The target was a RelE/ParE family toxin of a type II toxin-antitoxin system from Pseudomonadota: MRWLTGSAVPEPEWKAPAIADLMAIVDHISDDNPNAALTLVEDIRRKVAQLPANPRRGRNGRAEGTRELVVHHNYIVVYAVDAAQVIVLRVLHAAQMWP

The starting design was a 94-residue minibinder: GLEEEVRELEAILQEEDGNSGLMNFLLELYRVRVQSYNEQRRELERRLAESTDPRERRRIRRALRRLRRRFRRRIRQFRRIVRAARRVLEEQQQ

Co-folded model of the target and the binder:
Amino acid sequence: MRWLTGSAVPEPEWKAPAIADLMAIVDHISDDNPNAALTLVEDIRRKVAQLPANPRRGRNGRAEGTRELVVHHNYIVVYAVDAAQVIVLRVLHAAQMWP
Amino acid sequence: GLEEEVRELEAILQEEDGNSGLMNFLLELYRVRVQSYNEQRRELERRLAESTDPRERRRIRRALRRLRRRFRRRIRQFRRIVRAARRVLEEQQQ
Repeated sequence: MRWLTGSAVPEPEWKAPAIADLMAIVDHISDDNPNAALTLVEDIRRKVAQLPANPRRGRNGRAEGTRELVVHHNYIVVYAVDAAQVIVLRVLHAAQMWP
Repeated sequence: GLEEEVRELEAILQEEDGNSGLMNFLLELYRVRVQSYNEQRRELERRLAESTDPRERRRIRRALRRLRRRFRRRIRQFRRIVRAARRVLEEQQQ
């Protein structure tokens, strides 16, 4: 392959609520600004994809057993690590109440 | 129609330089969106098939039209994101 952007690390598991969270964020942004929605999606994807190499990069989460990765200044990825598997639980706007 | 728009978007998402992490991620998001729409549509269709009340049937048909309209809008928005992603990937190949 003449051009590679991928990583050899396993991809994190995305739970259904996290996918739904991300889709709602994308829907909200893309109504008027699809390029901004793309930028956010790629930033979240890249930073979550880096977590398996450094699972403790996020801070201790509000809920027991979770960690939080700040992505973009307004968004938080809530994840857990189970037997070295990164599990993405939620994607929240920083002002959002959770749990 | 809507079915054609969905198939066209899926074809773009599956075009082969399919080792892009971004395009694979977008394809997965798209599939979740389609699955959610199909689940909701099938549930409303099931309720319609079981209903004998004309007022309830009208409400269900209205809900199906609203569901379809919202889904079509979201597919069109997502298509714009996918097109932007394709442009970025093509620029990186230069």

The site was mostly helical, with a hydrophobic surface bordered by acidic residues. From binder helix 2, F25 lay against target W14, L22, V41 and R45, while L29 and V32 covered target I19, L22 and M23. From helix 3, I81 and A85 met the region around target L38. Binder R33 and R74 both formed salt bridges with target D27. All structures and outcomes were computed rather than measured, with each mutation's effect inferred from the predicted interface.

The first design, I81V/A84I, was a better predicted binder than the start. The smaller V81 kept target P34 and L38 but gave up S30 and A37. Where alanine had only grazed the surface, I84 packed against target P34, N35 and L38, which probably outweighed that loss. Both mutations were carried forward.

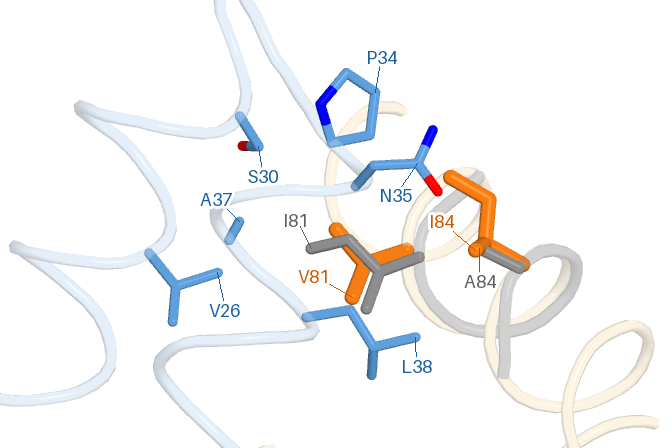
I81V/A84I, with old side chains in gray, new ones in orange, and target residues including S30, P34, N35 and L38 in blue. These views use one predicted model apiece and draw its polar contacts as dashes; the text follows the consensus of the predictions, so the two can differ.

F25Y/Q77Y/V81R was predicted to impair binding relative to that design. The binder adopted a different pose in which none of the new residues held a steady contact, losing the packing of F25 and V81 and the hydrogen bond from Q77 to target D31. Added polarity may have suited the hydrophobic surface poorly.

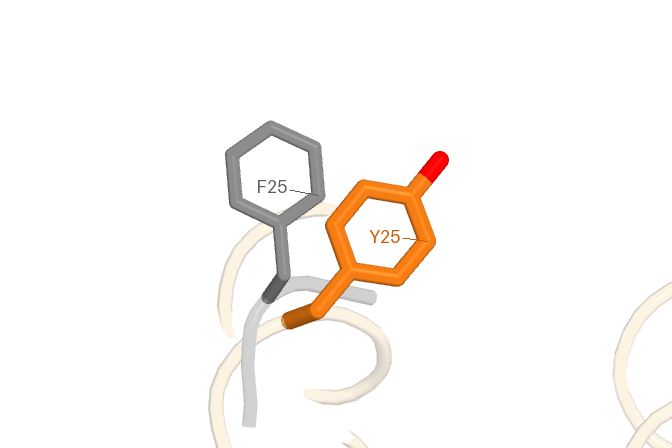
F25Y, with the old binder laid onto the new pose and no target residue near enough to draw.

R74E/R80E gave a far poorer predicted binder. E74 replaced a salt bridge to target D27 with a nearby like charge, suggesting repulsion. E80 still rested on target P34, but binder V81 no longer did.

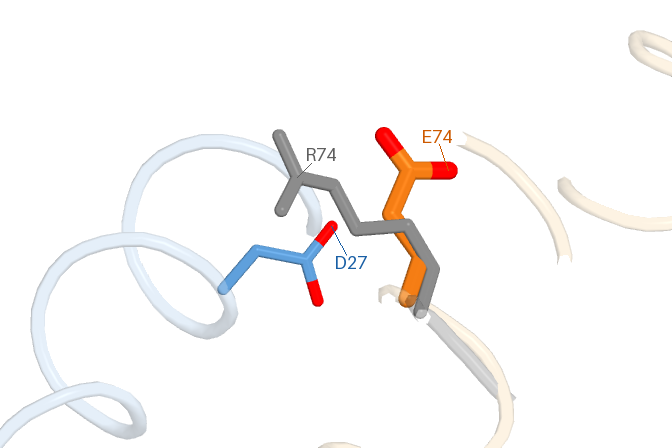
R74E beside target D27.

R73Y/R74Y/R80D was predicted to impair binding severely. Position 73 had no steady contact before or after. Y74 lost the salt bridge to target D27 and only brushed M23, while D80 left target P34. Removing three arginines and adding an acid plausibly disfavored the site's acidic edge.

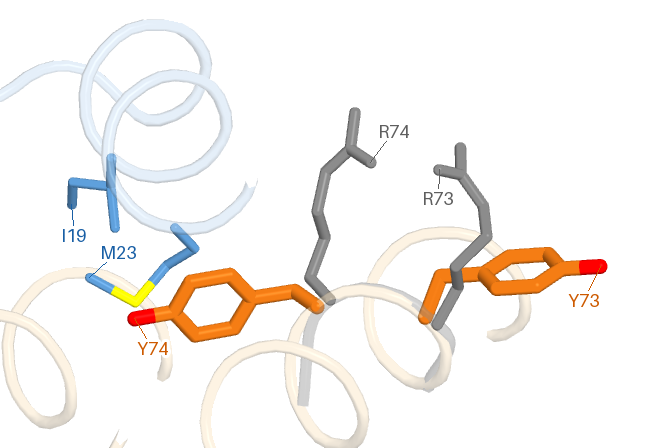
R73Y/R74Y with target I19 and M23, the old binder laid onto the new pose.

G21P/R33F/R74Q was predicted to improve binding and became the best design so far. Both arginine salt bridges to target D27 disappeared and the pose shifted. F33 settled on target A16, I19 and A20, a nonpolar patch whose small alanines leave room for a ring. P21, like the glycine, only skimmed target R45, and Q74 lightly touched A20. In this pose binder R80 paired with target D27, and V81 lay on target M23, V26 and D27. The aromatic packing was a plausible source of the gain, although no mutation was tested alone.

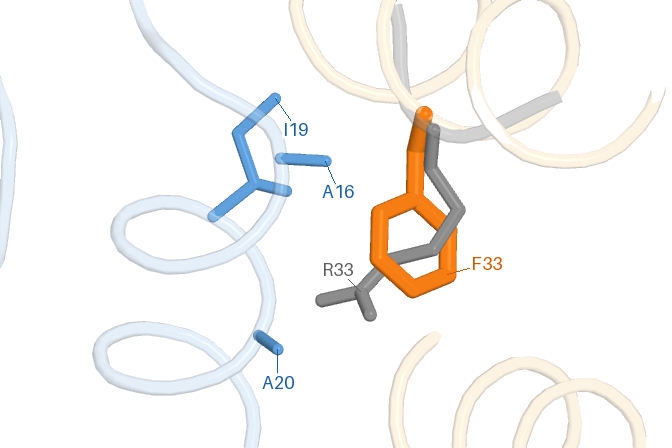
R33F with target A16, I19 and A20, the old binder laid onto the new pose.

Adding F25E/A85M produced a much poorer predicted binder. F25 had spanned target W14, L22, V41 and R45, whereas E25 scarcely reached W14. M85 kept the alanine's contact with target L38, so exchanging the ring for a charge was the likelier cause.

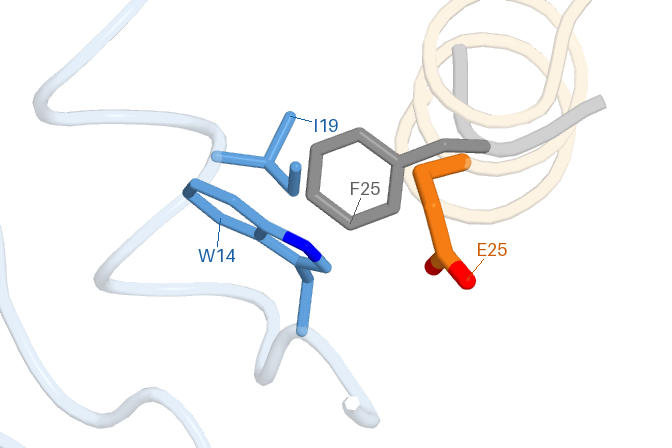
F25E with target W14 and I19, the old binder laid onto the new pose.

E28Q/S36V/Q74E left predicted binding about the same and was not kept. V36 packed more closely on target A16 than serine had, and binder Q77 gained a hydrogen bond to target D27, without evident benefit. Q28 and E74 only grazed target E11 and A20, respectively. An acid at 74 was presumably tolerated now because it no longer sat against target D27.

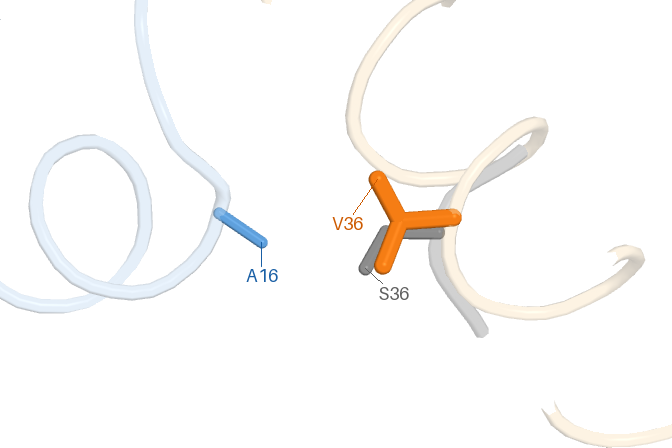
S36V beside target A16.

With F78L/I84A, the design was a far poorer predicted binder. L78 retained little of the phenylalanine's contact with target M23, and A84 lost target S30 and P34, merely brushing L38. Both side chains remained nonpolar but shrank, suggesting that helix 3 needed bulk at one or both positions to reach the target.

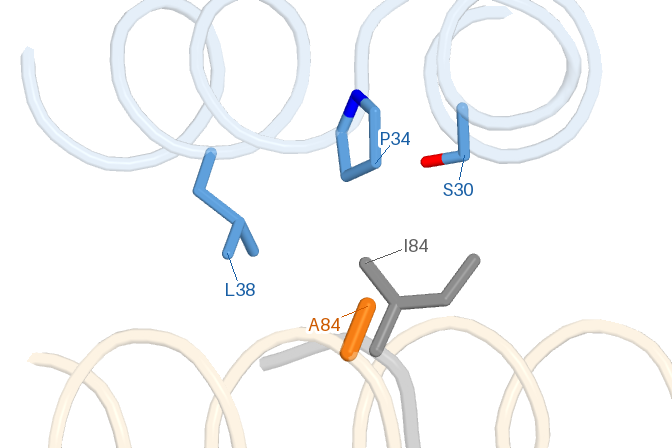
I84A with target S30, P34 and L38.

V32L/Q74E/V88Q made little difference to predicted binding and was set aside. L32 touched target I19 more lightly than valine had, E74 packed on target A20, and Q88 kept target L38 but lost P34. These positions appeared to allow some variation.

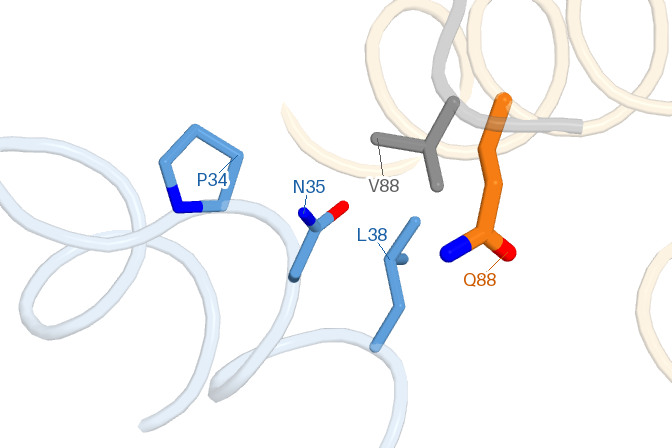
V88Q with target P34, N35 and L38.

L29V/F78D/V81Y was predicted to impair binding greatly. No reliable pose emerged, so the new contacts could not be read. Previously L29 had covered target W14 and I19, and both F78 and V81 had met target M23. A carboxylate against that methionine, or a tyrosine in the space of a valine, could have disrupted the fit.

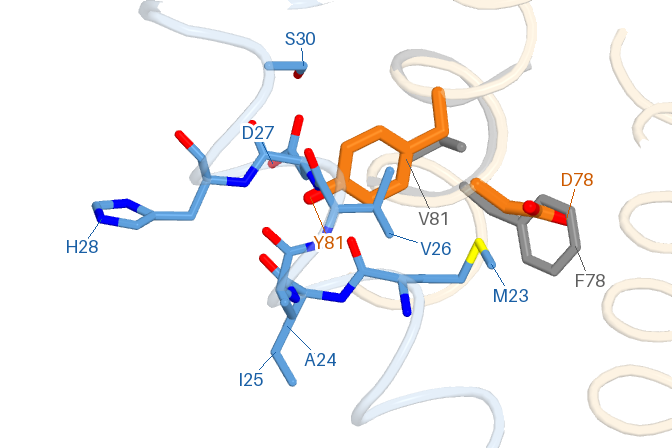
F78D/V81Y laid onto the earlier design's pose, with target residues including M23, V26 and D27.

F25L/L26V/R80K yielded a much poorer predicted binder. Of the phenylalanine's partners, L25 kept only target R45, and V26 lost a faint contact with target M23. Binder F33 also came away from its patch. Because K80 formed salt bridges with target D27 and D31, lost hydrophobic packing seemed the better explanation.

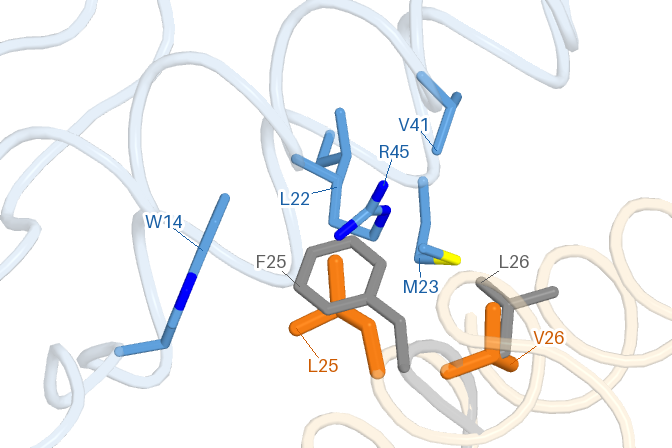
F25L/L26V with target W14, L22, M23, V41 and R45.

For L29S/F33A/R80E, a large impairment of binding was predicted. S29 kept target I19 but lost W14, A33 no longer reached target A16, I19 or A20, and E80 lost the salt bridge to target D27. Packing and charge pairing were removed together, so their contributions could not be separated.

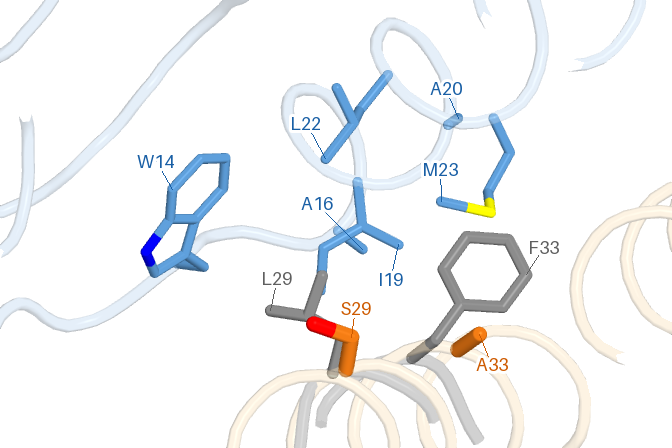
L29S/F33A with target residues including W14, A16, I19 and A20.

The P21V/F25M/V81Y design was a far poorer predicted binder. Its placement on the target was too uncertain to assign contacts. P21 had contributed little direct contact, so suspicion fell on losing the ring against target W14 and V41, or on crowding by Y81 near target M23, V26 and D27.

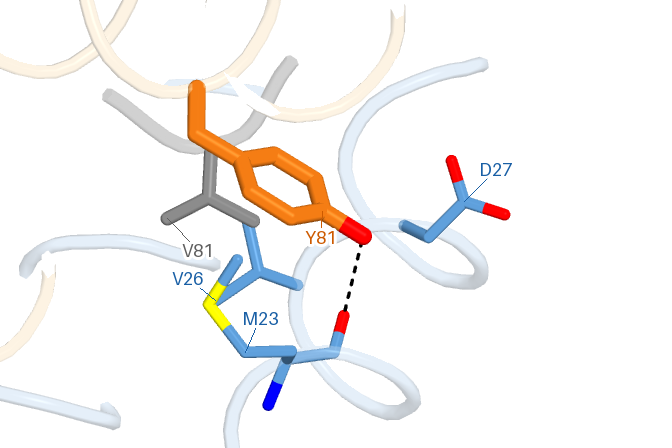
V81Y with target M23, V26 and D27.

Predicted binding was essentially unchanged by L29V/F33Y, which was not adopted. The pose shifted: V29 traded target W14 for M23 while keeping I19, and Y33 moved from the alanine patch to target M23. Binder R80 lost its salt bridge, but new packing, including binder V32 on target A16 and R73 on target D27, may have compensated.

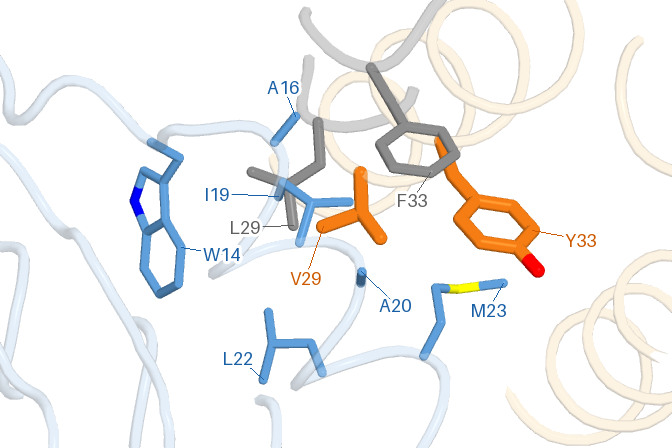
L29V/F33Y with target residues including W14, I19, A20 and M23.

L2M/F33I/V81M was predicted to impair binding. Position 2, in helix 1, made no steady contact either way. I33 kept target A16 and I19 but lost A20, and M81 exchanged target D27 for V41. Binder R80 gained hydrogen bonds to the target backbone, so the contacts did not clearly explain the decline.

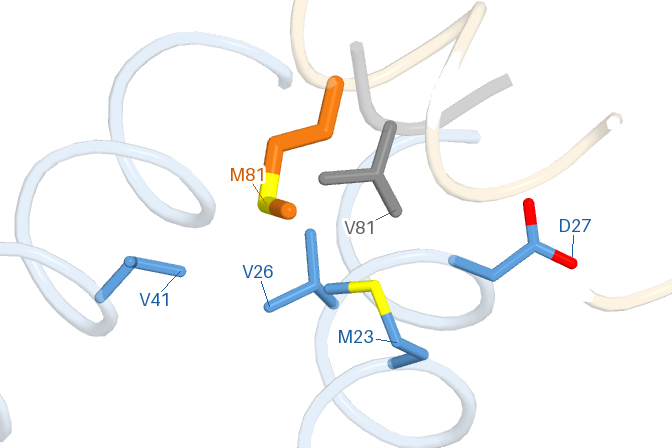
V81M with target M23, V26, D27 and V41.

S36M/Q77H/R80K was a poorer predicted binder than the best design so far. M36 packed on target A16, H77 added target M23 and a hydrogen bond to D27, and K80 paired with target D31 as well as D27. These apparently favorable contacts left the outcome unexplained.

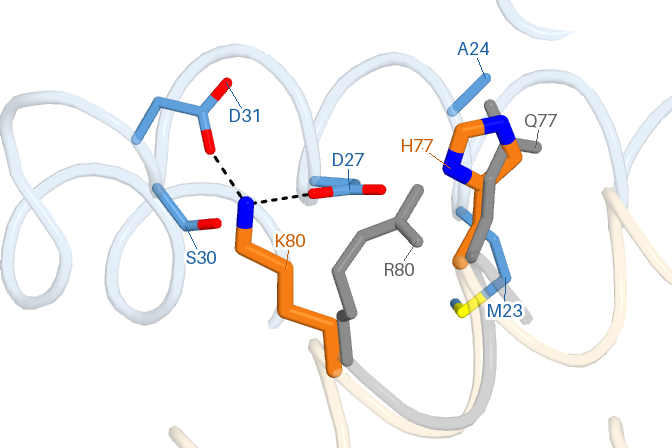
Q77H/R80K with target M23, A24, D27, S30 and D31.

The best design overall carried G21P/R33F/R74Q/I81V/A84I and was a far better predicted binder than the start, with a confidently modelled interface: GLEEEVRELEAILQEEDGNSPLMNFLLELYRVFVQSYNEQRRELERRLAESTDPRERRRIRRALRRLRRRFRRQIRQFRRVVRIARRVLEEQQQ

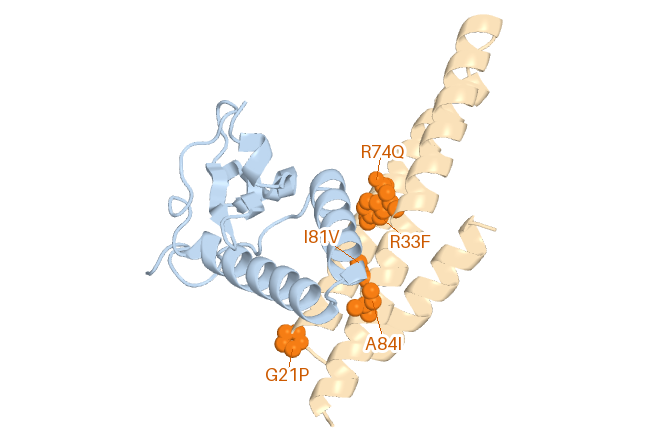
The final complex, with the target in pale blue, the binder in pale orange, and side chains differing from the start as orange spheres.

For this target, the predictions favored a broad hydrophobic face built from two binder helices. On helix 2, they favored phenylalanine at 25 against target W14, L22, V41 and R45, aliphatic residues at 29 and 32 over target I19, and an aromatic ring at 33, where phenylalanine covered target A16, I19 and A20. On helix 3, they favored F78 on target M23, a compact valine at 81, a larger isoleucine at 84 on target S30 and P34, and R80 opposite target D27. Binder L22, A85 and V88 extended the face over target V41 and L38.

The predictions disfavored replacing F25, placing long or bulky residues at 81, shrinking 78 and 84 together, and putting acids at 80 or elsewhere next to target D27. Each of these was inferred from mutations made in combination. Extra salt bridges and hydrogen bonds did not reliably improve predicted binding, and preserving the hydrophobic fit appeared to matter more.